Editing a nanobody against a ribonuclease H-like protein from Nitrososphaerota

The surface that the nanobody covers on its target, a 14.7 kDa ribonuclease H-like protein from Nitrososphaerota, comprises the side of one helix, an adjoining strand, and the end of another helix with the loop that follows it.

Target sequence: MCGGGDCVAFIDGASSGNPGPSAYAYLIRHGGDILRGAGYLGRDTNNYAEYQALLHCLRRAIKMGCRSLIVYSDSQLLVRQVGGEYKVRDPRLKRLRDEAVELISRFHSFEIKHIPRELNSDANKLALKALAKALRGREE

Starting nanobody sequence: EVQLVESGGGLVQAGESLRLSCAASGSEFDFGLSGWYRQPPGKQREGVAAIFGNRVIGYAESVKGRFAISKANAKNTVYLQMNSLRPEDTAVYYCKVFWLARLYWGQGTQVTVSS

Structure prediction before any mutation:
Amino acid sequence: MCGGGDCVAFIDGASSGNPGPSAYAYLIRHGGDILRGAGYLGRDTNNYAEYQALLHCLRRAIKMGCRSLIVYSDSQLLVRQVGGEYKVRDPRLKRLRDEAVELISRFHSFEIKHIPRELNSDANKLALKALAKALRGREE
Amino acid sequence: EVQLVESGGGLVQAGESLRLSCAASGSEFDFGLSGWYRQPPGKQREGVAAIFGNRVIGYAESVKGRFAISKANAKNTVYLQMNSLRPEDTAVYYCKVFWLARLYWGQGTQVTVSS
Repeated sequence: MCGGGDCVAFIDGASSGNPGPSAYAYLIRHGGDILRGAGYLGRDTNNYAEYQALLHCLRRAIKMGCRSLIVYSDSQLLVRQVGGEYKVRDPRLKRLRDEAVELISRFHSFEIKHIPRELNSDANKLALKALAKALRGREE
Repeated sequence: EVQLVESGGGLVQAGESLRLSCAASGSEFDFGLSGWYRQPPGKQREGVAAIFGNRVIGYAESVKGRFAISKANAKNTVYLQMNSLRPEDTAVYYCKVFWLARLYWGQGTQVTVSS
């Protein structure tokens, strides 16, 4: 039921170590509706998880028909690298950044903004929940 | 605040060429993603060409082999070279750039190709 129009999203990546077990999460709001997603990413760095959160969010926003999207992230590095202020020297992150920018190009209007971590608590909780779920399965 | 100004449009005969420019006002900008879009009469806006850094991302199938996108970072300018123009290429052409975490659109420039 989430149609086109204006969407607002929050993203977070979580890692237990750097590198360590990692997960992503996003929330996408359109009007009164909220779409949530999260998943385990395997062992990787915090920055990798943040990029994967962005990519999964962008793909879902496109699928649900968002024409305009604002993404909030508590990762200053992600926001500045995607926005072009910081160079991306890690080849793996550079590939993810390039994919993110290609997806961003599909929106009519787009912005990504940094917010303090305490204002991103819902996305953080979802990422931690996905991580905890995956770690319980692996301990067996 | 980024202002994008397209130029180079006009009226031409089929088979001729035009070069569109999209220039950003102010100090030097390093546009990460830039592209050209067009809106033919009575139709929706459609993508034409895109470039990221120095790498061409792609072209619409209808313009492959005839159009070329390029970028001159020192001039804050993105170009669209349009060769072998056809009446179907008639449209308002817009540039779109992603810079400082936000998308910006130019105002548009008219291209009219008569047969």

All structures and binding effects described here are computed, not measured. Numbering runs sequentially along each chain, not by an antibody scheme. Target residues are labelled as such, and all others belong to the binder.

In the starting model, the binder's CDR3 loop runs along the target strand, CDR1 and CDR2 face the helix, and framework residues Tyr37 and Trp105 hydrogen-bond to the target backbone. Each round edits the best design so far, called the parent, and is judged against it.

Round 1. L33Y replaces a CDR1 leucine that rests on target Ser105, near the end of the helix. Given this edit, the variant is expected to far surpass the parent in binding the target. Tyr33 lies against the same serine, so no new partner explains the gain, although a broad, flat ring may cover this spot more fully. L33Y is carried forward.

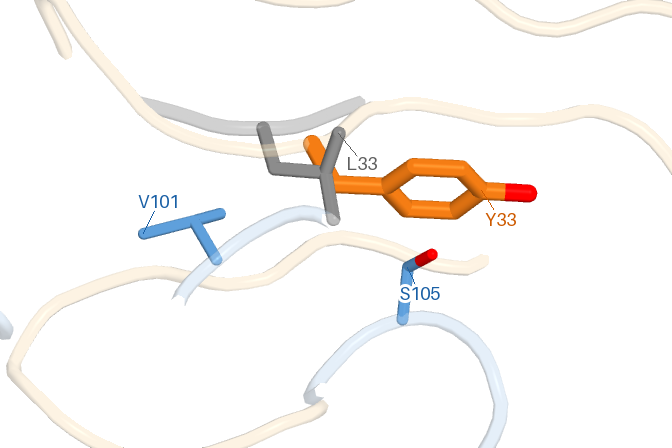
L33Y beside target Val101 and Ser105, with the old side chain in gray, the new one in orange and target residues in blue. Dashes in these pictures mark polar contacts in a single prediction; the text counts only contacts that most of the models share.

Round 2. L100P/R102H alters CDR3, where Leu100 makes a backbone hydrogen bond with target Gly83 and Arg102 forms a salt bridge with target Glu111. The pair makes predicted binding much weaker, and the parent stays. Pro100 touches target Glu85 but loses the backbone bond, plausibly because proline has no amide hydrogen to donate. His102, shorter and mostly uncharged, only grazes target Phe110 and Glu111. Either loss could be responsible.

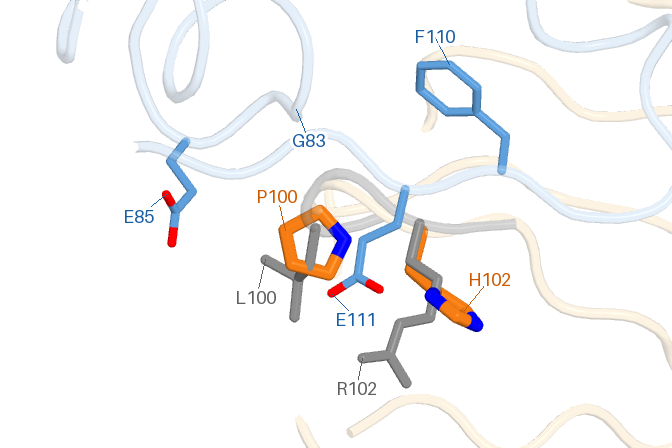
L100P/R102H with target Gly83, Glu85, Phe110 and Glu111.

Round 3. F52Y/L103A changes Phe52 in CDR2, which contacts target Asp98 and Val101, and Leu103 in CDR3, which sits among target Ile104, Phe107, Ser109 and Phe110. If these edits are made, binding is likely to be far poorer. The variant cannot be placed reliably on the target and is dropped. Removing most of the leucine from a largely hydrophobic pocket is a plausible cause, but the added hydroxyl at position 52 may also matter.

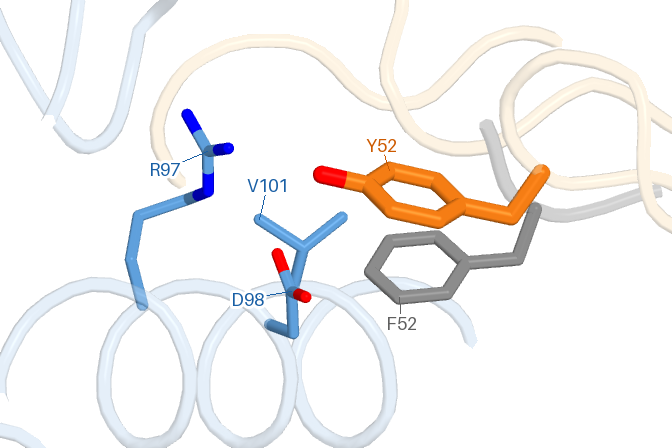
F52Y, with the variant laid onto the parent's pose, near target Arg97, Asp98 and Val101.

Round 4. Y33T exchanges the tyrosine lying on target Ser105 for threonine. Given this edit, the variant is expected to fall well short of the parent in binding. Thr33 still reaches the serine, but threonine and leucine both fare much worse than tyrosine, which suggests that the size or aromatic face of the ring matters. Tyr33 is retained.

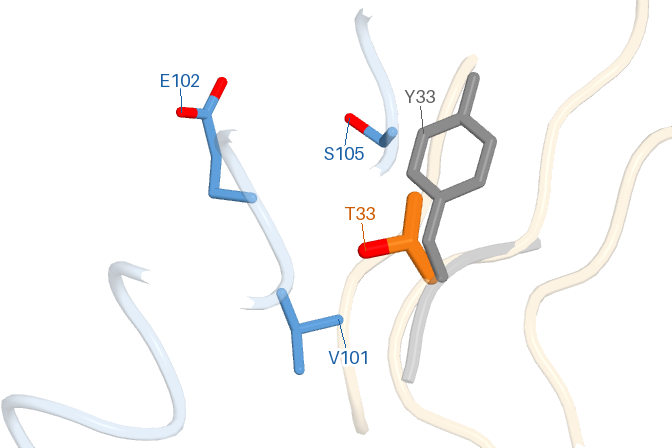
Y33T with target Val101, Glu102 and Ser105.

Round 5. K96W/F98L/A101Y/R102H rewrites much of CDR3. Lys96 hydrogen-bonds to the backbone of target Ser105 and Phe107, and Phe98 nestles against target Val82, Val101, Ile104 and Phe110. Ala101 pairs its backbone with target Ile112, and Arg102 bridges to target Glu111. The combination makes computed binding much weaker and is discarded. No dependable model of the complex emerges, so crowding by the new aromatic rings and loss of the old contacts are only possibilities.

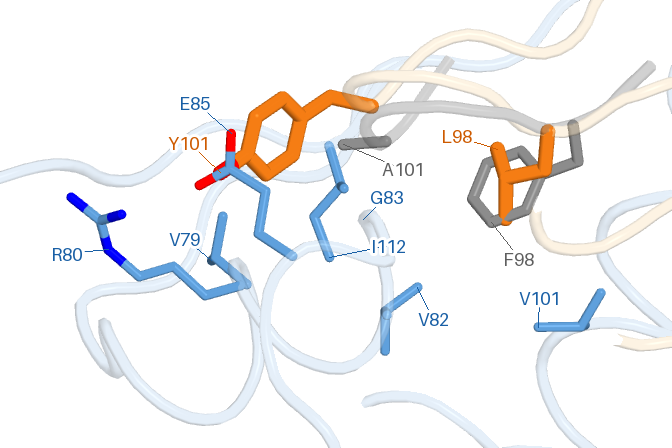
F98L and A101Y with target Val79, Arg80, Val82, Gly83, Glu85, Val101 and Ile112.

Round 6. G58R adds a long, positive side chain at a CDR2 position that has no lasting contact with the target. With this edit, binding is likely to be better. Arg58 forms a salt bridge with target Glu102 on the helix, and Phe52 shifts from target Asp98 and Val101 to the same glutamate. The new charge pair appears to outweigh the loss of the bridge between Arg102 and target Glu111. G58R joins the parent.

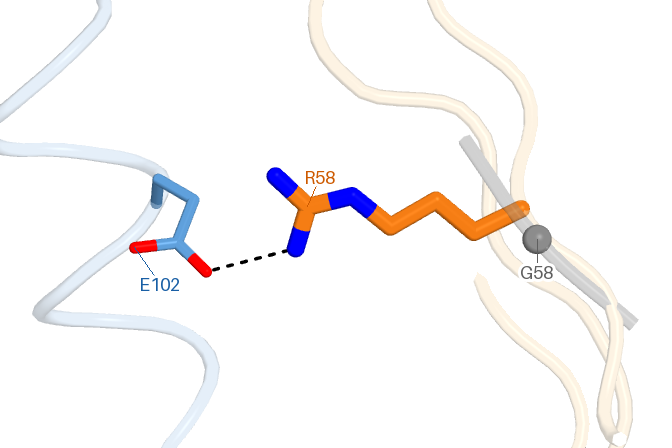
G58R with target Glu102.

Round 7. R102K/L103N replaces the arginine lying on target Glu111 and the leucine in the pocket between helix and strand. The variant is expected to fall far short of the parent in binding and is not kept. Lys102 still touches the glutamate, while Asn103 keeps the backbone pairing with target Phe110 and hydrogen-bonds to the backbone of target Ile104 and Phe107. These polar bonds probably do not repay the lost hydrophobic packing, although the two edits are not separated.

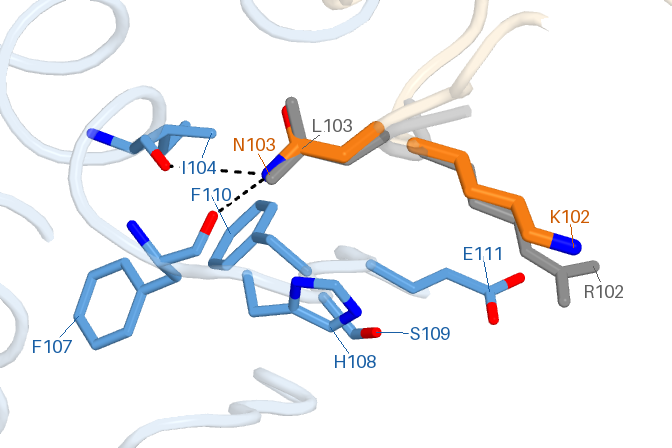
R102K/L103N with target Ile104, Phe107, His108, Ser109, Phe110 and Glu111.

Round 8. R58N substitutes asparagine for the arginine paired with target Glu102. The edit makes modelled binding much weaker. Shorter and neutral, Asn58 finds no stable partner, like the glycine before it, which supports the salt bridge as the source of arginine's advantage. Arg58 remains.

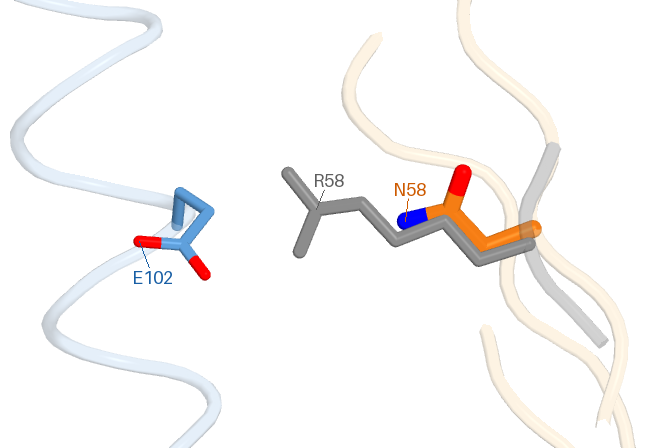
R58N with target Glu102.

Round 9. G32M/A101G edits Gly32 in CDR1, which only brushes target Val101, and Ala101, whose backbone bonds to target Ile112. If both edits are made, binding is likely to be better. Met32 spreads across target Gly83, Gly84, Arg97 and Val101, and Gly101 preserves the backbone bond. A flexible nonpolar chain filling the space between loop and helix is an attractive explanation, though neither edit is tested alone. Both are carried forward.

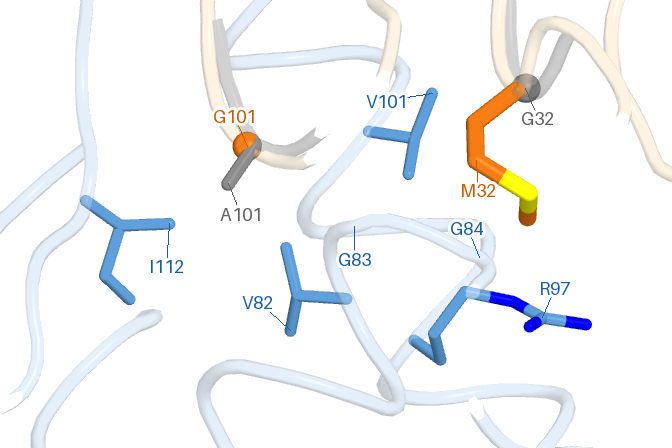
G32M/A101G with target Val82, Gly83, Gly84, Arg97, Val101 and Ile112.

Round 10. F29K/F52Q/K96F/L100Y spans all three CDRs. Phe29 and Leu100 touch target Glu85, Phe52 touches target Glu102, and Lys96 bonds to the backbone of target Ser105 and Phe107. Given these edits, the variant is expected to bind far less well than the parent, which stands. Lys29 loses contact, Gln52 hydrogen-bonds to target Asp98, Tyr100 keeps the leucine's contacts, and Met32 gives up much of its packing. Phe96 rests on target Ser105 but cannot donate hydrogen bonds as the lysine side chain does, one of several possible causes.

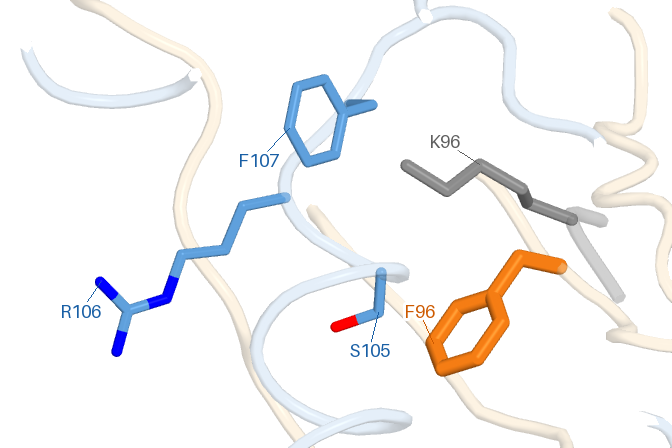
K96F with target Ser105, Arg106 and Phe107.

Round 11. L103P puts proline in place of the leucine that fills the pocket and pairs its backbone with target Phe110. The edit makes predicted binding much weaker and is rejected. The model gives no trustworthy placement of the binder. Proline, with its constrained ring and missing amide hydrogen, probably disrupts both strand pairing and packing.

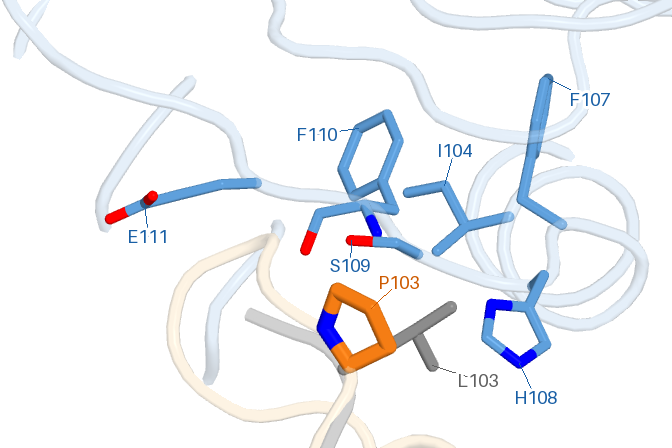
L103P, with the variant laid onto the parent's pose, near target Ile104, Phe107, His108, Ser109, Phe110 and Glu111.

Round 12. L103D swaps the same leucine, seated among target Ile104, Phe107, Ser109 and Phe110, for aspartate. With this edit, binding is likely to be far poorer. Asp103 hydrogen-bonds to the backbone of target Phe110 but no longer fills the pocket, and the salt bridge of Arg58 is also lost. A charge is presumably costly in such nonpolar surroundings. The parent is unchanged.

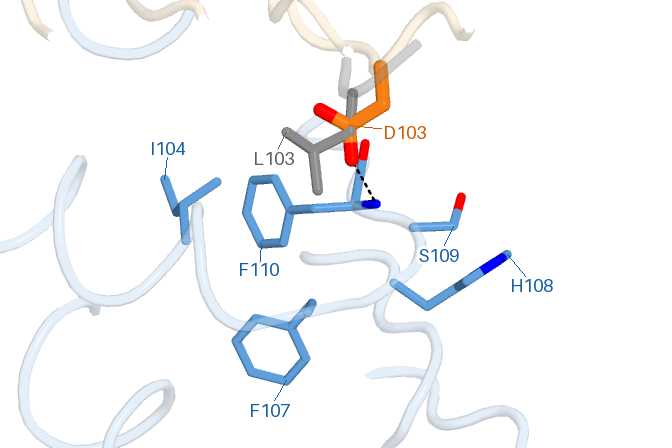
L103D with target Ile104, Phe107, His108, Ser109 and Phe110.

Round 13. F98A removes the CDR3 ring that contacts target Val82, Val101, Ile104 and Phe110. Given this edit, the variant is expected to fall far short of the parent in binding. Ala98 makes no persistent contact, and Met32 slips off target Gly83. A methyl group seems too small to cover this hydrophobic patch, and Phe98 is kept.

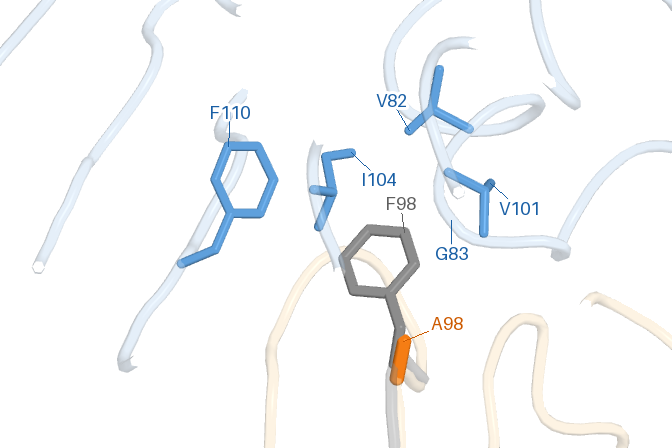
F98A with target Val82, Gly83, Val101, Ile104 and Phe110.

Round 14. D30A/G53K/W99I/L100G changes Asp30 and Gly53, which have no stable contacts, Trp99, which skims target Gly83, and Leu100, which bonds to that glycine's backbone and touches target Glu85. The set makes computed binding stronger. Ala30 stays free, Lys53 and Ile99 only graze target Arg97 and Gly83 respectively, and Gly100 keeps just the backbone bond. These contacts do not explain the gain. It may be indirect, since Phe52 now also reaches target Val101 and Ser105, and Arg58 adds packing against target Glu102. All four edits pass into the parent.

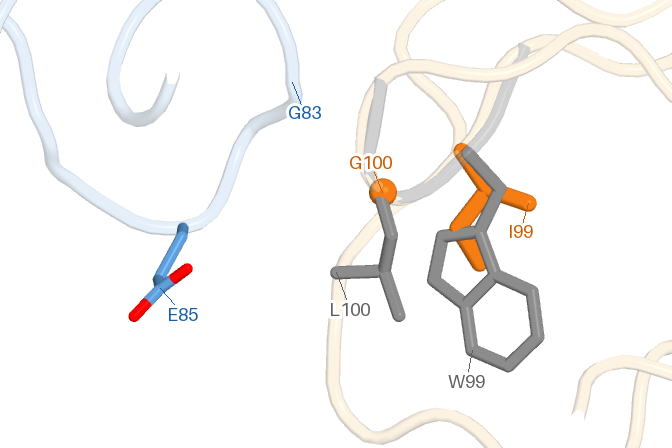
W99I and L100G with target Gly83 and Glu85.

Round 15. L103W places a larger hydrophobic residue in the pocket that leucine occupies between target Ile104 and Phe110. If this edit is made, binding is likely to be much poorer. Trp103 keeps the backbone pairing and touches target Ile104, Ser105, Ser109 and Phe110. However, Lys96 loses its bond to target Ser105, Trp105 loses its bond to target His108, and Phe98 leaves target Val101. The bulky ring appears to displace its neighbours, and Leu103 stays.

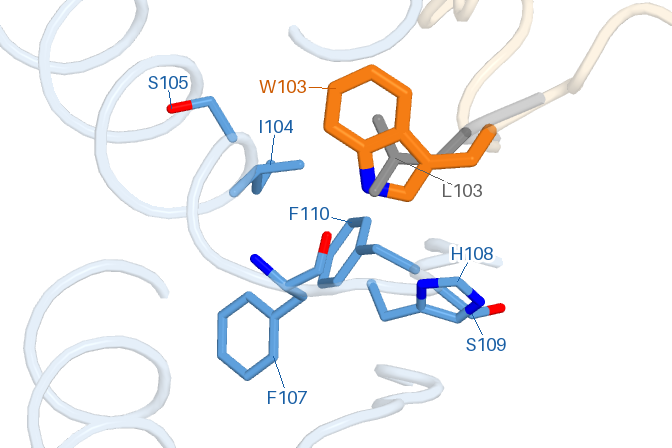
L103W with target Ile104, Ser105, Phe107, His108, Ser109 and Phe110.

Round 16. N54S shortens a CDR2 residue that lies against target Asp98. Given this edit, the variant is expected to roughly equal the parent in binding. Ser54 makes the same contact, suggesting that either small polar residue serves. The parent keeps Asn54.

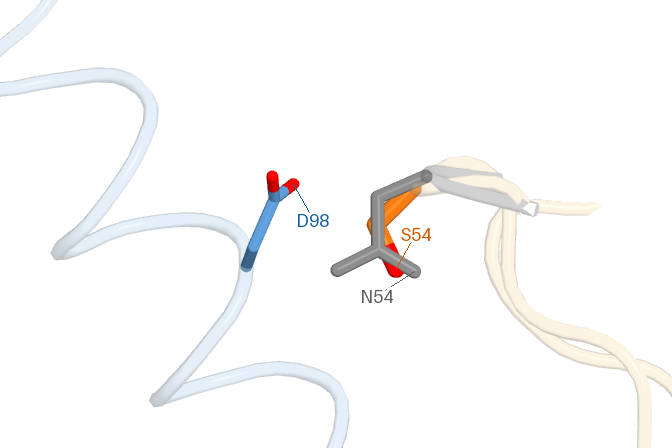
N54S with target Asp98.

Round 17. E28T/F31I changes two CDR1 residues, neither in sustained contact with the target. The pair leaves predicted binding about the same. Thr28 and Ile31 also stay clear of the interface, which may explain the tolerance. Ala30 gains packing and a backbone hydrogen bond with target Gly84 without evident benefit, and the edits are not adopted.

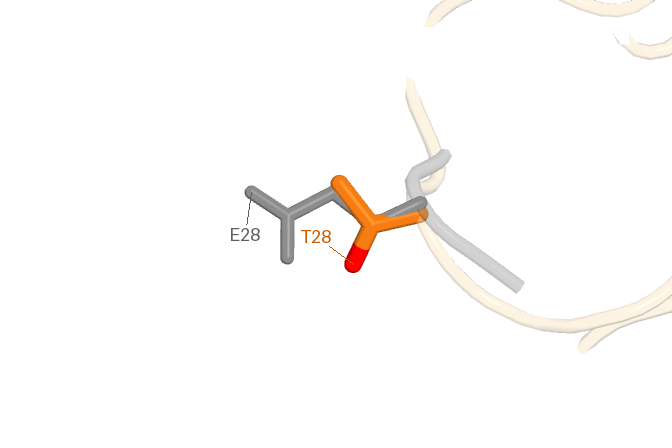
E28T, with no target residue near enough to be drawn.

The best design overall is the one from round 14, which carries D30A/G32M/L33Y/G53K/G58R/W99I/L100G/A101G. It is predicted to bind far better than the starting nanobody, and its interface is modelled with confidence.

Final nanobody sequence: EVQLVESGGGLVQAGESLRLSCAASGSEFAFMYSGWYRQPPGKQREGVAAIFKNRVIRYAESVKGRFAISKANAKNTVYLQMNSLRPEDTAVYYCKVFIGGRLYWGQGTQVTVSS

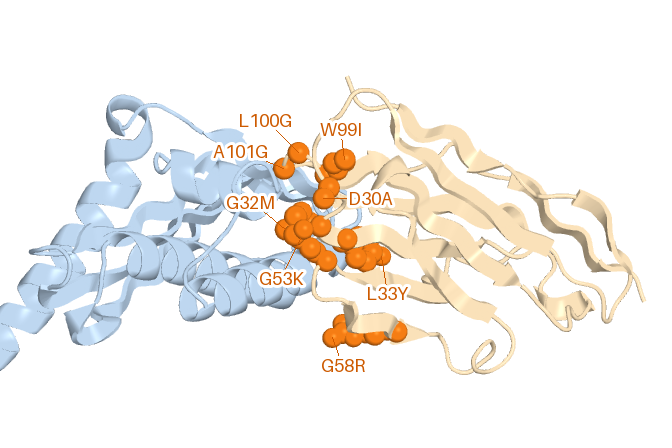
The whole final complex, with the target in pale blue, the binder in pale orange and side chains that differ from the start as orange spheres.

The predictions favor a binder with well-fitted hydrophobic side chains between the target's helices and strand. Phe98 covers target Val82, Val101, Ile104 and Phe110, while Leu103 fills the adjacent pocket, where proline, aspartate and tryptophan each do much worse. Backbone hydrogen bonds run from positions 100, 101 and 103 to target Gly83, Ile112 and Phe110 respectively, and glycine suffices at the first two. Lys96 and Trp105 also bond to the target backbone, although their individual worth is untested.

Around this core, the models prefer tyrosine at position 33 over target Ser105 and a long, positive arginine at 58 opposite target Glu102. Methionine at 32 probably helps between loop and helix, while positions 28, 31 and 54 tolerate the edits tried. The predictions argue against small side chains at 33 or 98, a short neutral one at 58, proline where CDR3 pairs with the target backbone, and polar, charged or oversized residues at 103.